Interviewer: The target is a spore coat protein from Actinomycetota.

Target sequence: MIDGVEVYPLRPHEDERGWFMELMRSSNLPKPVKQSNLVFSRQGVIRGLHYHERGQSDLFACLSGMVRIVVLDRETGETFTLDIGDDNPVTVFVPGIHAHGYEALTDSLFLYHVTEEYDPADPDEREIAWDDSRVKHLWSTKSPILSSRDEAAAS

Starting minibinder: SALLAEYDRNMAELEKLAAELEKAIKKAKAAGKPVDKKKRDLAHYRKSIVAMKENVEEIKGEPPSPKNAKTVRTYINVPKLFSEDARKNIGEL

Predicted complex (target, then binder):
Amino acid sequence: MIDGVEVYPLRPHEDERGWFMELMRSSNLPKPVKQSNLVFSRQGVIRGLHYHERGQSDLFACLSGMVRIVVLDRETGETFTLDIGDDNPVTVFVPGIHAHGYEALTDSLFLYHVTEEYDPADPDEREIAWDDSRVKHLWSTKSPILSSRDEAAAS
Amino acid sequence: SALLAEYDRNMAELEKLAAELEKAIKKAKAAGKPVDKKKRDLAHYRKSIVAMKENVEEIKGEPPSPKNAKTVRTYINVPKLFSEDARKNIGEL
């Protein structure tokens, strides 16, 4: 795997009321999380690729549906991909220096924790085209739904 | 059960590869090669092995349920992912 990428299998505990699951414990991570963000994406949305230069790292979870995580080590060209969500309940820690994004394989509720709080006055977010030649083949869709920012970064 | 048997096989393979990687790391370190990434990866596999084993032992003591079956299916897939990564790490050393 790309250096510092970690995968954590989840463990739900079921009883007559439903189930409980520890999603994240900050002391188990290489860096503690400080902020959590919730994103709904329709099937066929791609978000990314993004990276961080000041030490932010991300912890990804898919709470409903399925997503494809894509990570690129910009120095080595190494890639990592994993489909996560209802059919593969794991979380993925990604050092933020690596470019990262996801595709919504279904309508999805995606949660990402970050190890630095967002600063709207000076956001630490850089962009790489979703269709960069190193990652283009990893997506399921060839015609993603993109934000204006991700569309502008495209090749 | 078939799920537990596949889990057992995949965990046994991962444990074997983790031991092989540890030996390769020691040899490479003695030869002066950089090993820090491989050591971090090995530590991650072993921490996950301990956690998955503890959780599966709890599941074995519980009545069968769809949620527990899904957990075991996930624990079939995660060791396969780590075994592929361990083989790559061994081959690089």

Designer: However plausible, all structures and binding effects here are computed, not measured.

Interviewer: The first trial is p.Leu4Glu, in the binder's first helix. What happens?

Designer: It is predicted to bind worse. Neither residue keeps a steady contact with the target, so the interface doesn't explain this. The starting design remains the baseline, the best so far, on which each trial builds.

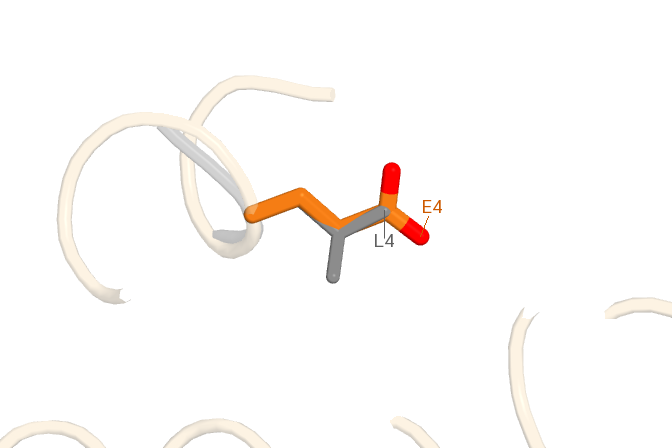
The p.Leu4Glu substitution, with the old side chain gray and the new one orange; target residues, blue in close-ups, are too distant to appear. Only one of the repeated predictions is pictured each time, with dashes for its possible hydrogen bonds; only those that persist from model to model count as bonds in the text.

Interviewer: What about p.Leu81Gln, in helix 3?

Designer: The calculation disfavors it. Leu81 rests against the target's strand residues Val7 and Leu82, while glutamine only grazes those and nearby Phe80 and Thr81. A polar amide probably suits this greasy patch poorly, and leucine stays.

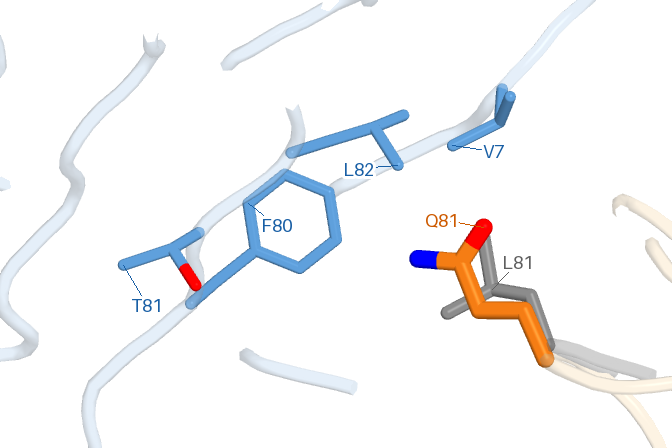
The p.Leu81Gln substitution beside target Val7, Phe80, Thr81 and Leu82.

Interviewer: And p.Asn55Glu/p.Lys67Met, in helices 2 and 3?

Designer: Predicted binding is far weaker, so both are dropped. In the baseline, Asn55 lies against target Arg11, and Lys67 against target Pro12 and Trp19. The variant cannot be placed reliably on the target, so its contacts are unknown, and neither substitution can be blamed alone.

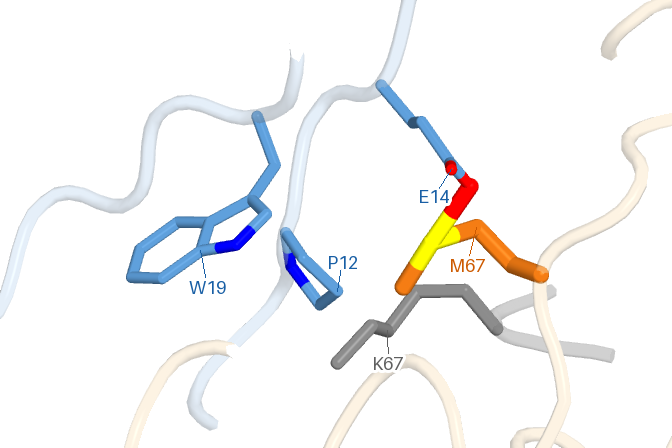
The p.Lys67Met substitution with target Pro12, Glu14 and Trp19.

Interviewer: How does p.Glu58Trp/p.Lys70Asn fare, in the same helices?

Designer: It is strongly disfavored by the calculation. Glu58 forms a salt bridge with target Arg11, whereas tryptophan leans on Arg11 and His13 without pairing charges. Asn70 keeps lysine's hydrogen bond to the target's Asp86 backbone, but binder Val78 loses contact with target Pro9. The missing salt bridge may contribute, though this trial doesn't isolate it.

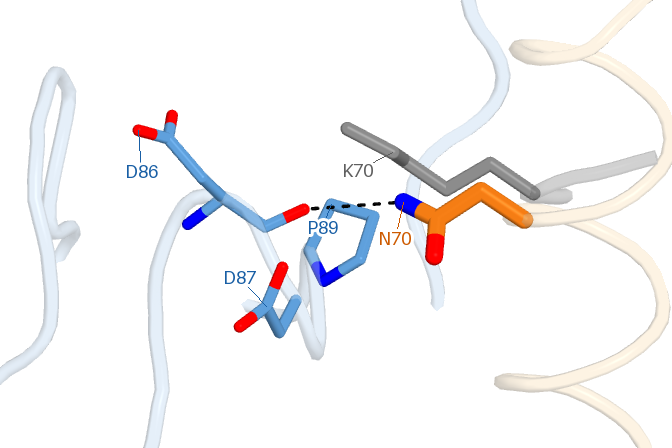
The p.Lys70Asn substitution near target Asp86, Asp87 and Pro89.

Interviewer: What does p.Lys37Tyr/p.Asp85Glu do?

Designer: That pair is predicted to bind much worse. Lys37 in helix 2 and Asp85 in helix 3 both hydrogen-bond to the backbone of target Met1. Those bonds vanish, leaving Tyr37 against target Asp3 and Gly4, and Glu85 against Met1. Farther away, binder Lys70 and Thr74 lose target Asp86 and Pro89, respectively, which suggests a disturbance spreading along helix 3.

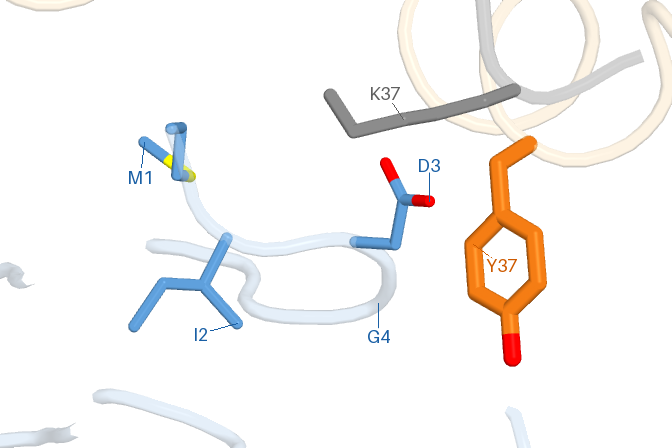
The p.Lys37Tyr substitution beside target Met1, Ile2, Asp3 and Gly4.

Interviewer: Next is p.Tyr75Ser, in helix 3.

Designer: Predicted binding weakens sharply. Tyr75 covers target Pro9 and hydrogen-bonds to the backbone of target Leu10. With serine, no dependable binding arrangement emerges. Serine also has a hydroxyl, but it is probably too short to reach that backbone, and it has no ring to lay against proline.

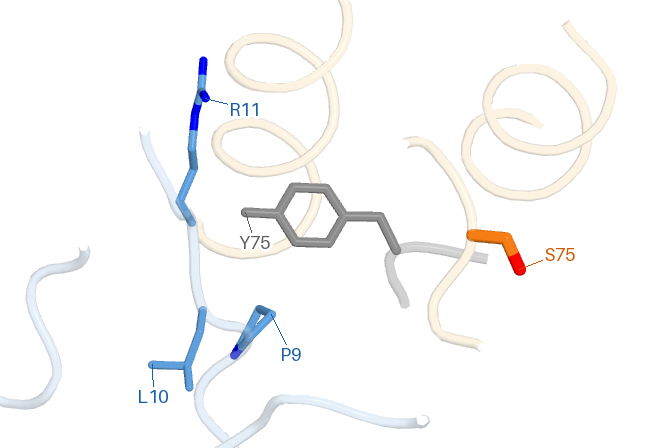
The p.Tyr75Ser variant laid onto the earlier design's pose, with target Pro9, Leu10 and Arg11.

Interviewer: And p.Phe82Leu, farther along that helix?

Designer: It is disfavored by the calculation. Phe82 nestles against target Met1 and Val7, while leucine merely brushes Met1. Binder His44 also loses its packing with target Val7 and Tyr8, although binder Lys47 gains a salt bridge to target Glu6. The larger ring seems to fill this spot better. The baseline is still the starting design.

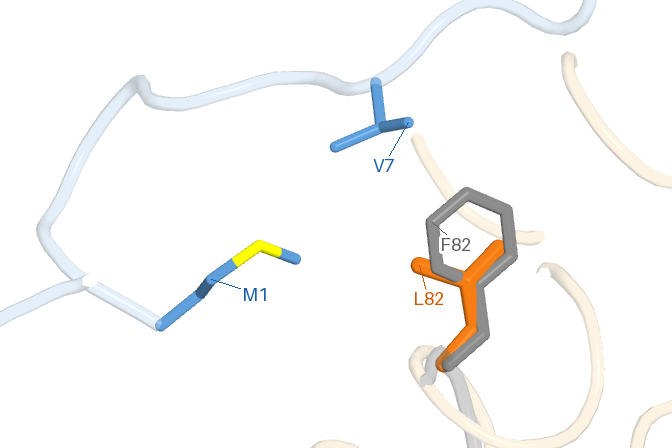
The p.Phe82Leu substitution with target Met1 and Val7.

Interviewer: What comes of p.Ala51Phe, in helix 2?

Designer: It is predicted to bind better and becomes the baseline. Alanine makes no lasting target contact, but phenylalanine reaches target Pro9 and Leu10, plausibly burying surface that was left open. Binder Asn55 and Thr74 gain hydrogen bonds to target Arg11 and Asn88, respectively, and binder Lys70 pairs with target Asp87. Some packing is lost, between binder His44 and target Val7 and between binder Leu81 and target Leu82.

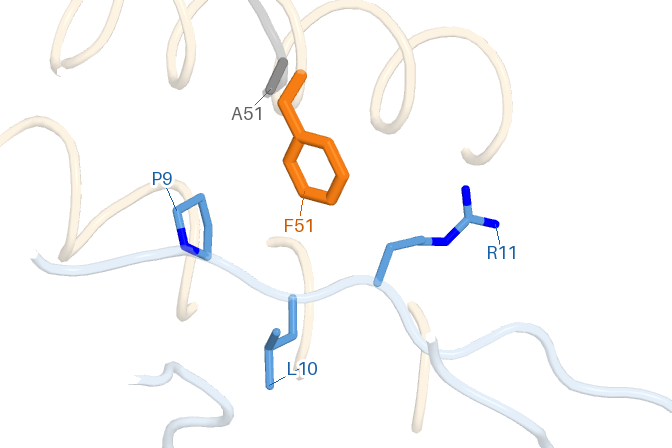
The p.Ala51Phe substitution beside target Pro9, Leu10 and Arg11.

Interviewer: One helical turn along, what about p.Asn55Asp?

Designer: The calculation heavily disfavors it, so asparagine stays. Aspartate trades the hydrogen bond to target Arg11 for a salt bridge, and new contacts appear elsewhere. However, binder Phe51 loses target Leu10, binder His44 loses target Tyr8, and binder Lys70 loses target Asp87. The contacts don't readily explain so large a drop. Perhaps another negative charge sits badly near the binder's own Glu58 and Glu62.

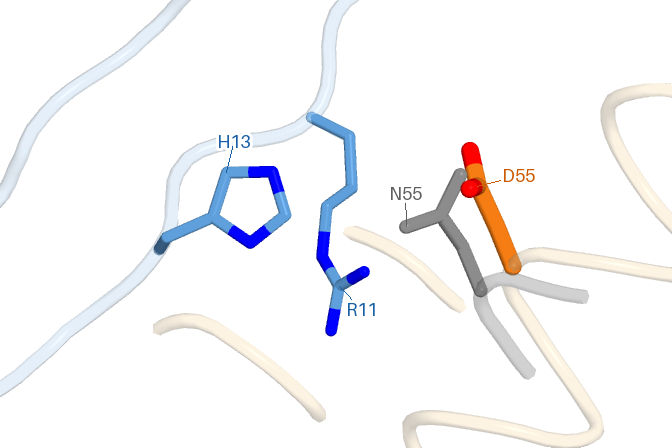
The p.Asn55Asp substitution with target Arg11 and His13.

Interviewer: How about p.Met52Leu/p.Glu62Ser, in helix 2 and the following loop?

Designer: Predicted binding is weaker, and neither is kept. Leucine touches target Pro9 as methionine does, but serine gives up Glu62's salt bridge to target Arg11. Binder Leu81 also slips off target Phe80. I suspect the lost charge pair, though the two substitutions aren't separated.

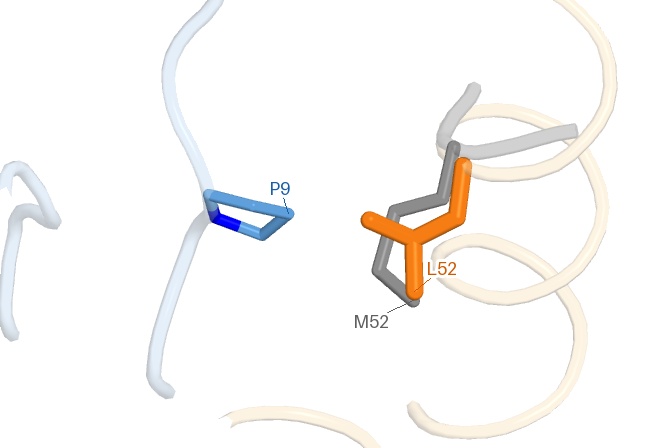
The p.Met52Leu substitution beside target Pro9.

Interviewer: What happens with p.Lys67Leu/p.Pro79Leu, both in helix 3?

Designer: The pair is favored by the calculation and joins Phe51 in the baseline. Like lysine, Leu67 sits against target Pro12, Glu14 and Trp19, and a nonpolar side chain may suit those rings better. Position 79 has no steady target contact either way, but removing proline could stabilize the helix. Binder Asn77 now hydrogen-bonds to target Asn88, while binder Thr74 switches from bonding with it to packing against it. Binder Lys70 loses its salt bridge, and binder Leu81 its contact with target Phe80. Either substitution, or both, could account for the gain.

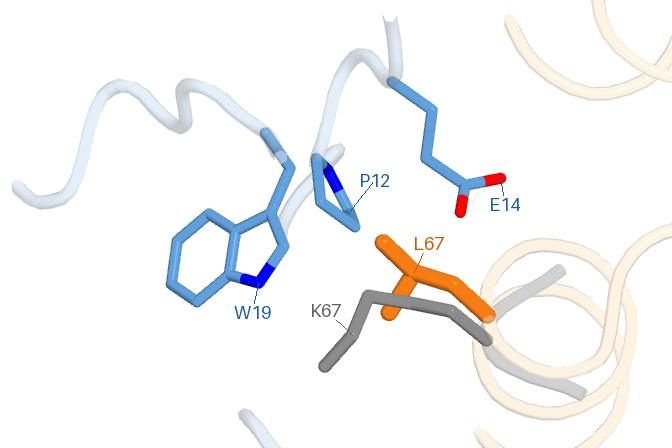
The p.Lys67Leu substitution with target Pro12, Glu14 and Trp19.

Interviewer: And p.Arg40Asn/p.Asn55Gln, in helix 2?

Designer: Predicted binding is about the same, so the baseline holds. Arg40's salt bridge to target Asp3 disappears, while Gln55 preserves asparagine's hydrogen bond and packing with target Arg11. Unless the effects cancel, that bridge looks dispensable and either neutral amide serves at 55.

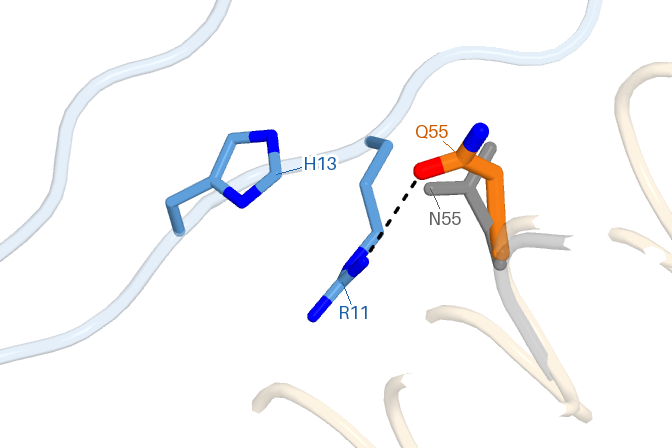
The p.Asn55Gln substitution near target Arg11 and His13.

Interviewer: What does p.Lys47Asn do, in the same helix?

Designer: The calculation shows no real preference, and lysine stays. Lys47 only skims target Asn28, and asparagine has no stable contact, so there is apparently little to lose.

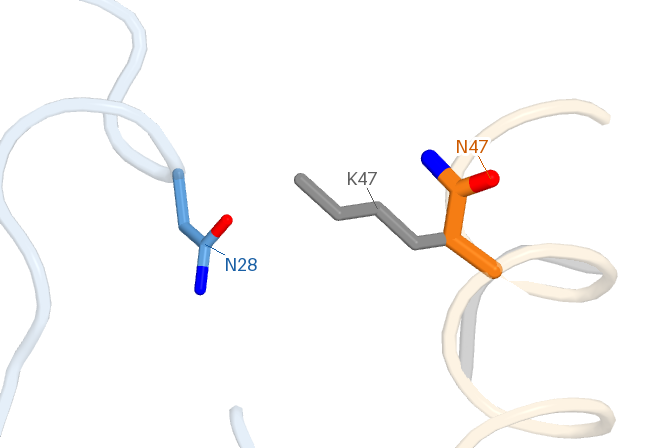
The p.Lys47Asn substitution with target Asn28.

Interviewer: Back at position 37, how does p.Lys37Met fare?

Designer: It is predicted to bind about equally well and isn't adopted. Methionine still touches target Asp3 but lacks the hydrogen bond to target Met1. Binder Arg40 loses its bridge to Asp3, while binder Leu81 gains contact with Met1. So Lys37's hydrogen bond alone seems unlikely to explain the large loss with p.Lys37Tyr/p.Asp85Glu.

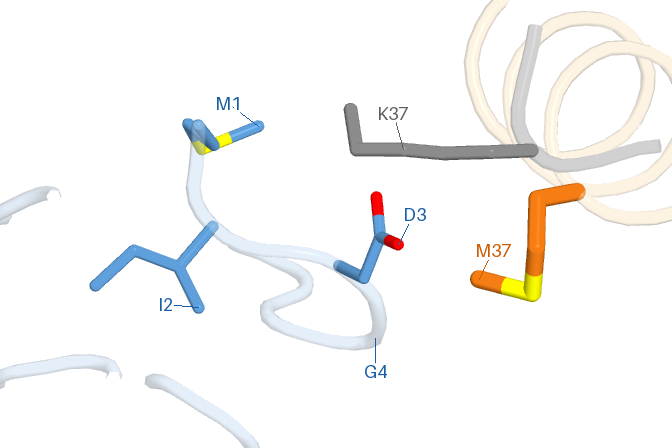
The p.Lys37Met substitution beside target Met1, Ile2, Asp3 and Gly4.

Interviewer: What about p.Phe51Trp/p.Asn55Tyr, in helix 2?

Designer: That variant is predicted to bind worse and is set aside. Both new rings touch target Arg11. Trp51 hydrogen-bonds to it and to the target's Pro9 backbone but leaves Leu10, and Tyr55 bonds to the target's Pro12 backbone. Yet binder Glu58, Ile59 and Glu62 all lose their hold on Arg11, which pairs with binder Glu54 instead. The extra bulk appears to disrupt a better arrangement around that arginine.

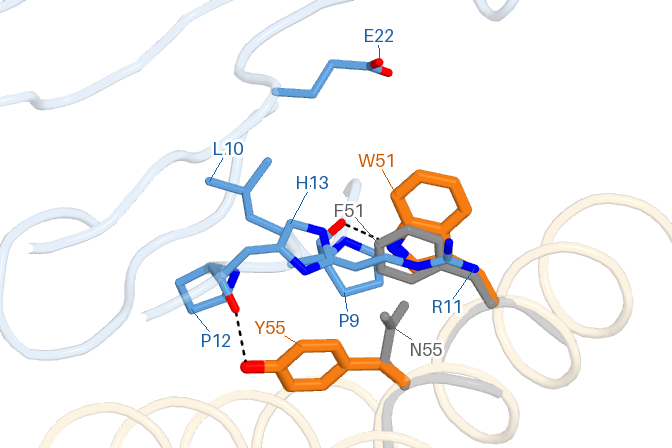
The p.Phe51Trp/p.Asn55Tyr substitutions with target Pro9 through His13 and Glu22.

Interviewer: And p.Leu67Ile/p.Lys70Leu, in helix 3?

Designer: Predicted binding is essentially unchanged, and the baseline stands. Isoleucine keeps leucine's contacts with target Pro12, Glu14 and Trp19. Leu70 exchanges the hydrogen bond to the target's Asp86 backbone for packing against Asp87 and Pro89, and binder Leu81 regains target Phe80. It may be an even trade.

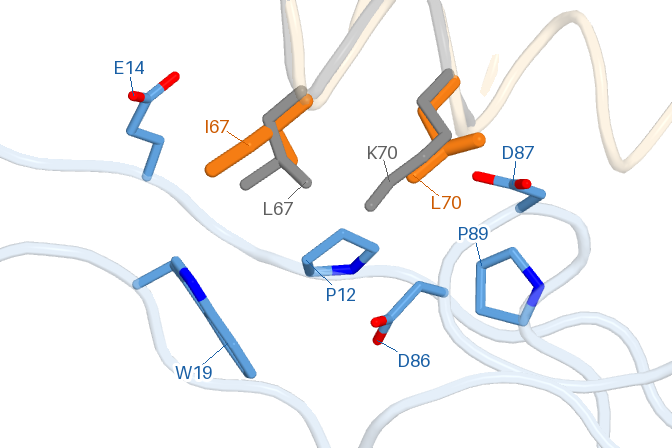
The p.Leu67Ile/p.Lys70Leu substitutions with target Pro12, Glu14, Trp19, Asp86, Asp87 and Pro89.

Interviewer: Which design is best overall?

Designer: The one carrying p.Ala51Phe/p.Lys67Leu/p.Pro79Leu. It is predicted to bind far better than the start, with a confidently modelled interface.

Final sequence: SALLAEYDRNMAELEKLAAELEKAIKKAKAAGKPVDKKKRDLAHYRKSIVFMKENVEEIKGEPPSPLNAKTVRTYINVLKLFSEDARKNIGEL

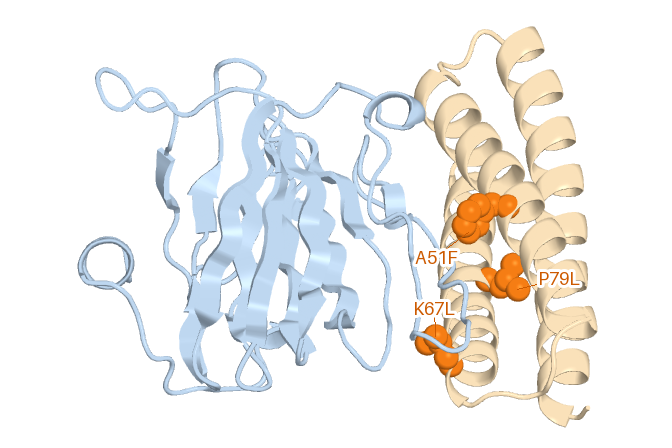
The whole final complex, with the target pale blue, the binder pale orange and the side chains changed by p.Ala51Phe/p.Lys67Leu/p.Pro79Leu as orange spheres.

Interviewer: So what does this target want from a binder?

Designer: The predictions favor nonpolar cover over the target's Met1, Val7, Pro9 and Leu10. On the binder, that means Phe51, Leu81, Phe82 and Tyr75, which also supplies a backbone hydrogen bond. Each is supported by a single substitution.

Around target Arg11, they favor a neutral amide at binder position 55 and, judging from paired substitutions, glutamates at 58 and 62. Leucine or isoleucine fits at 67, facing target Pro12 and Trp19, at least with leucine replacing proline at 79. Binder positions 40, 47 and 70 look more tolerant, and 37 accepts methionine.

The predictions argue against shrinking the binder's rings at 75 and 82, making 81 polar, putting an acid at 4 or 55, enlarging 51 and 55 together, or combining Tyr37 with Glu85. A new salt bridge or hydrogen bond is no guarantee of stronger predicted binding, so weigh it against the contacts it displaces.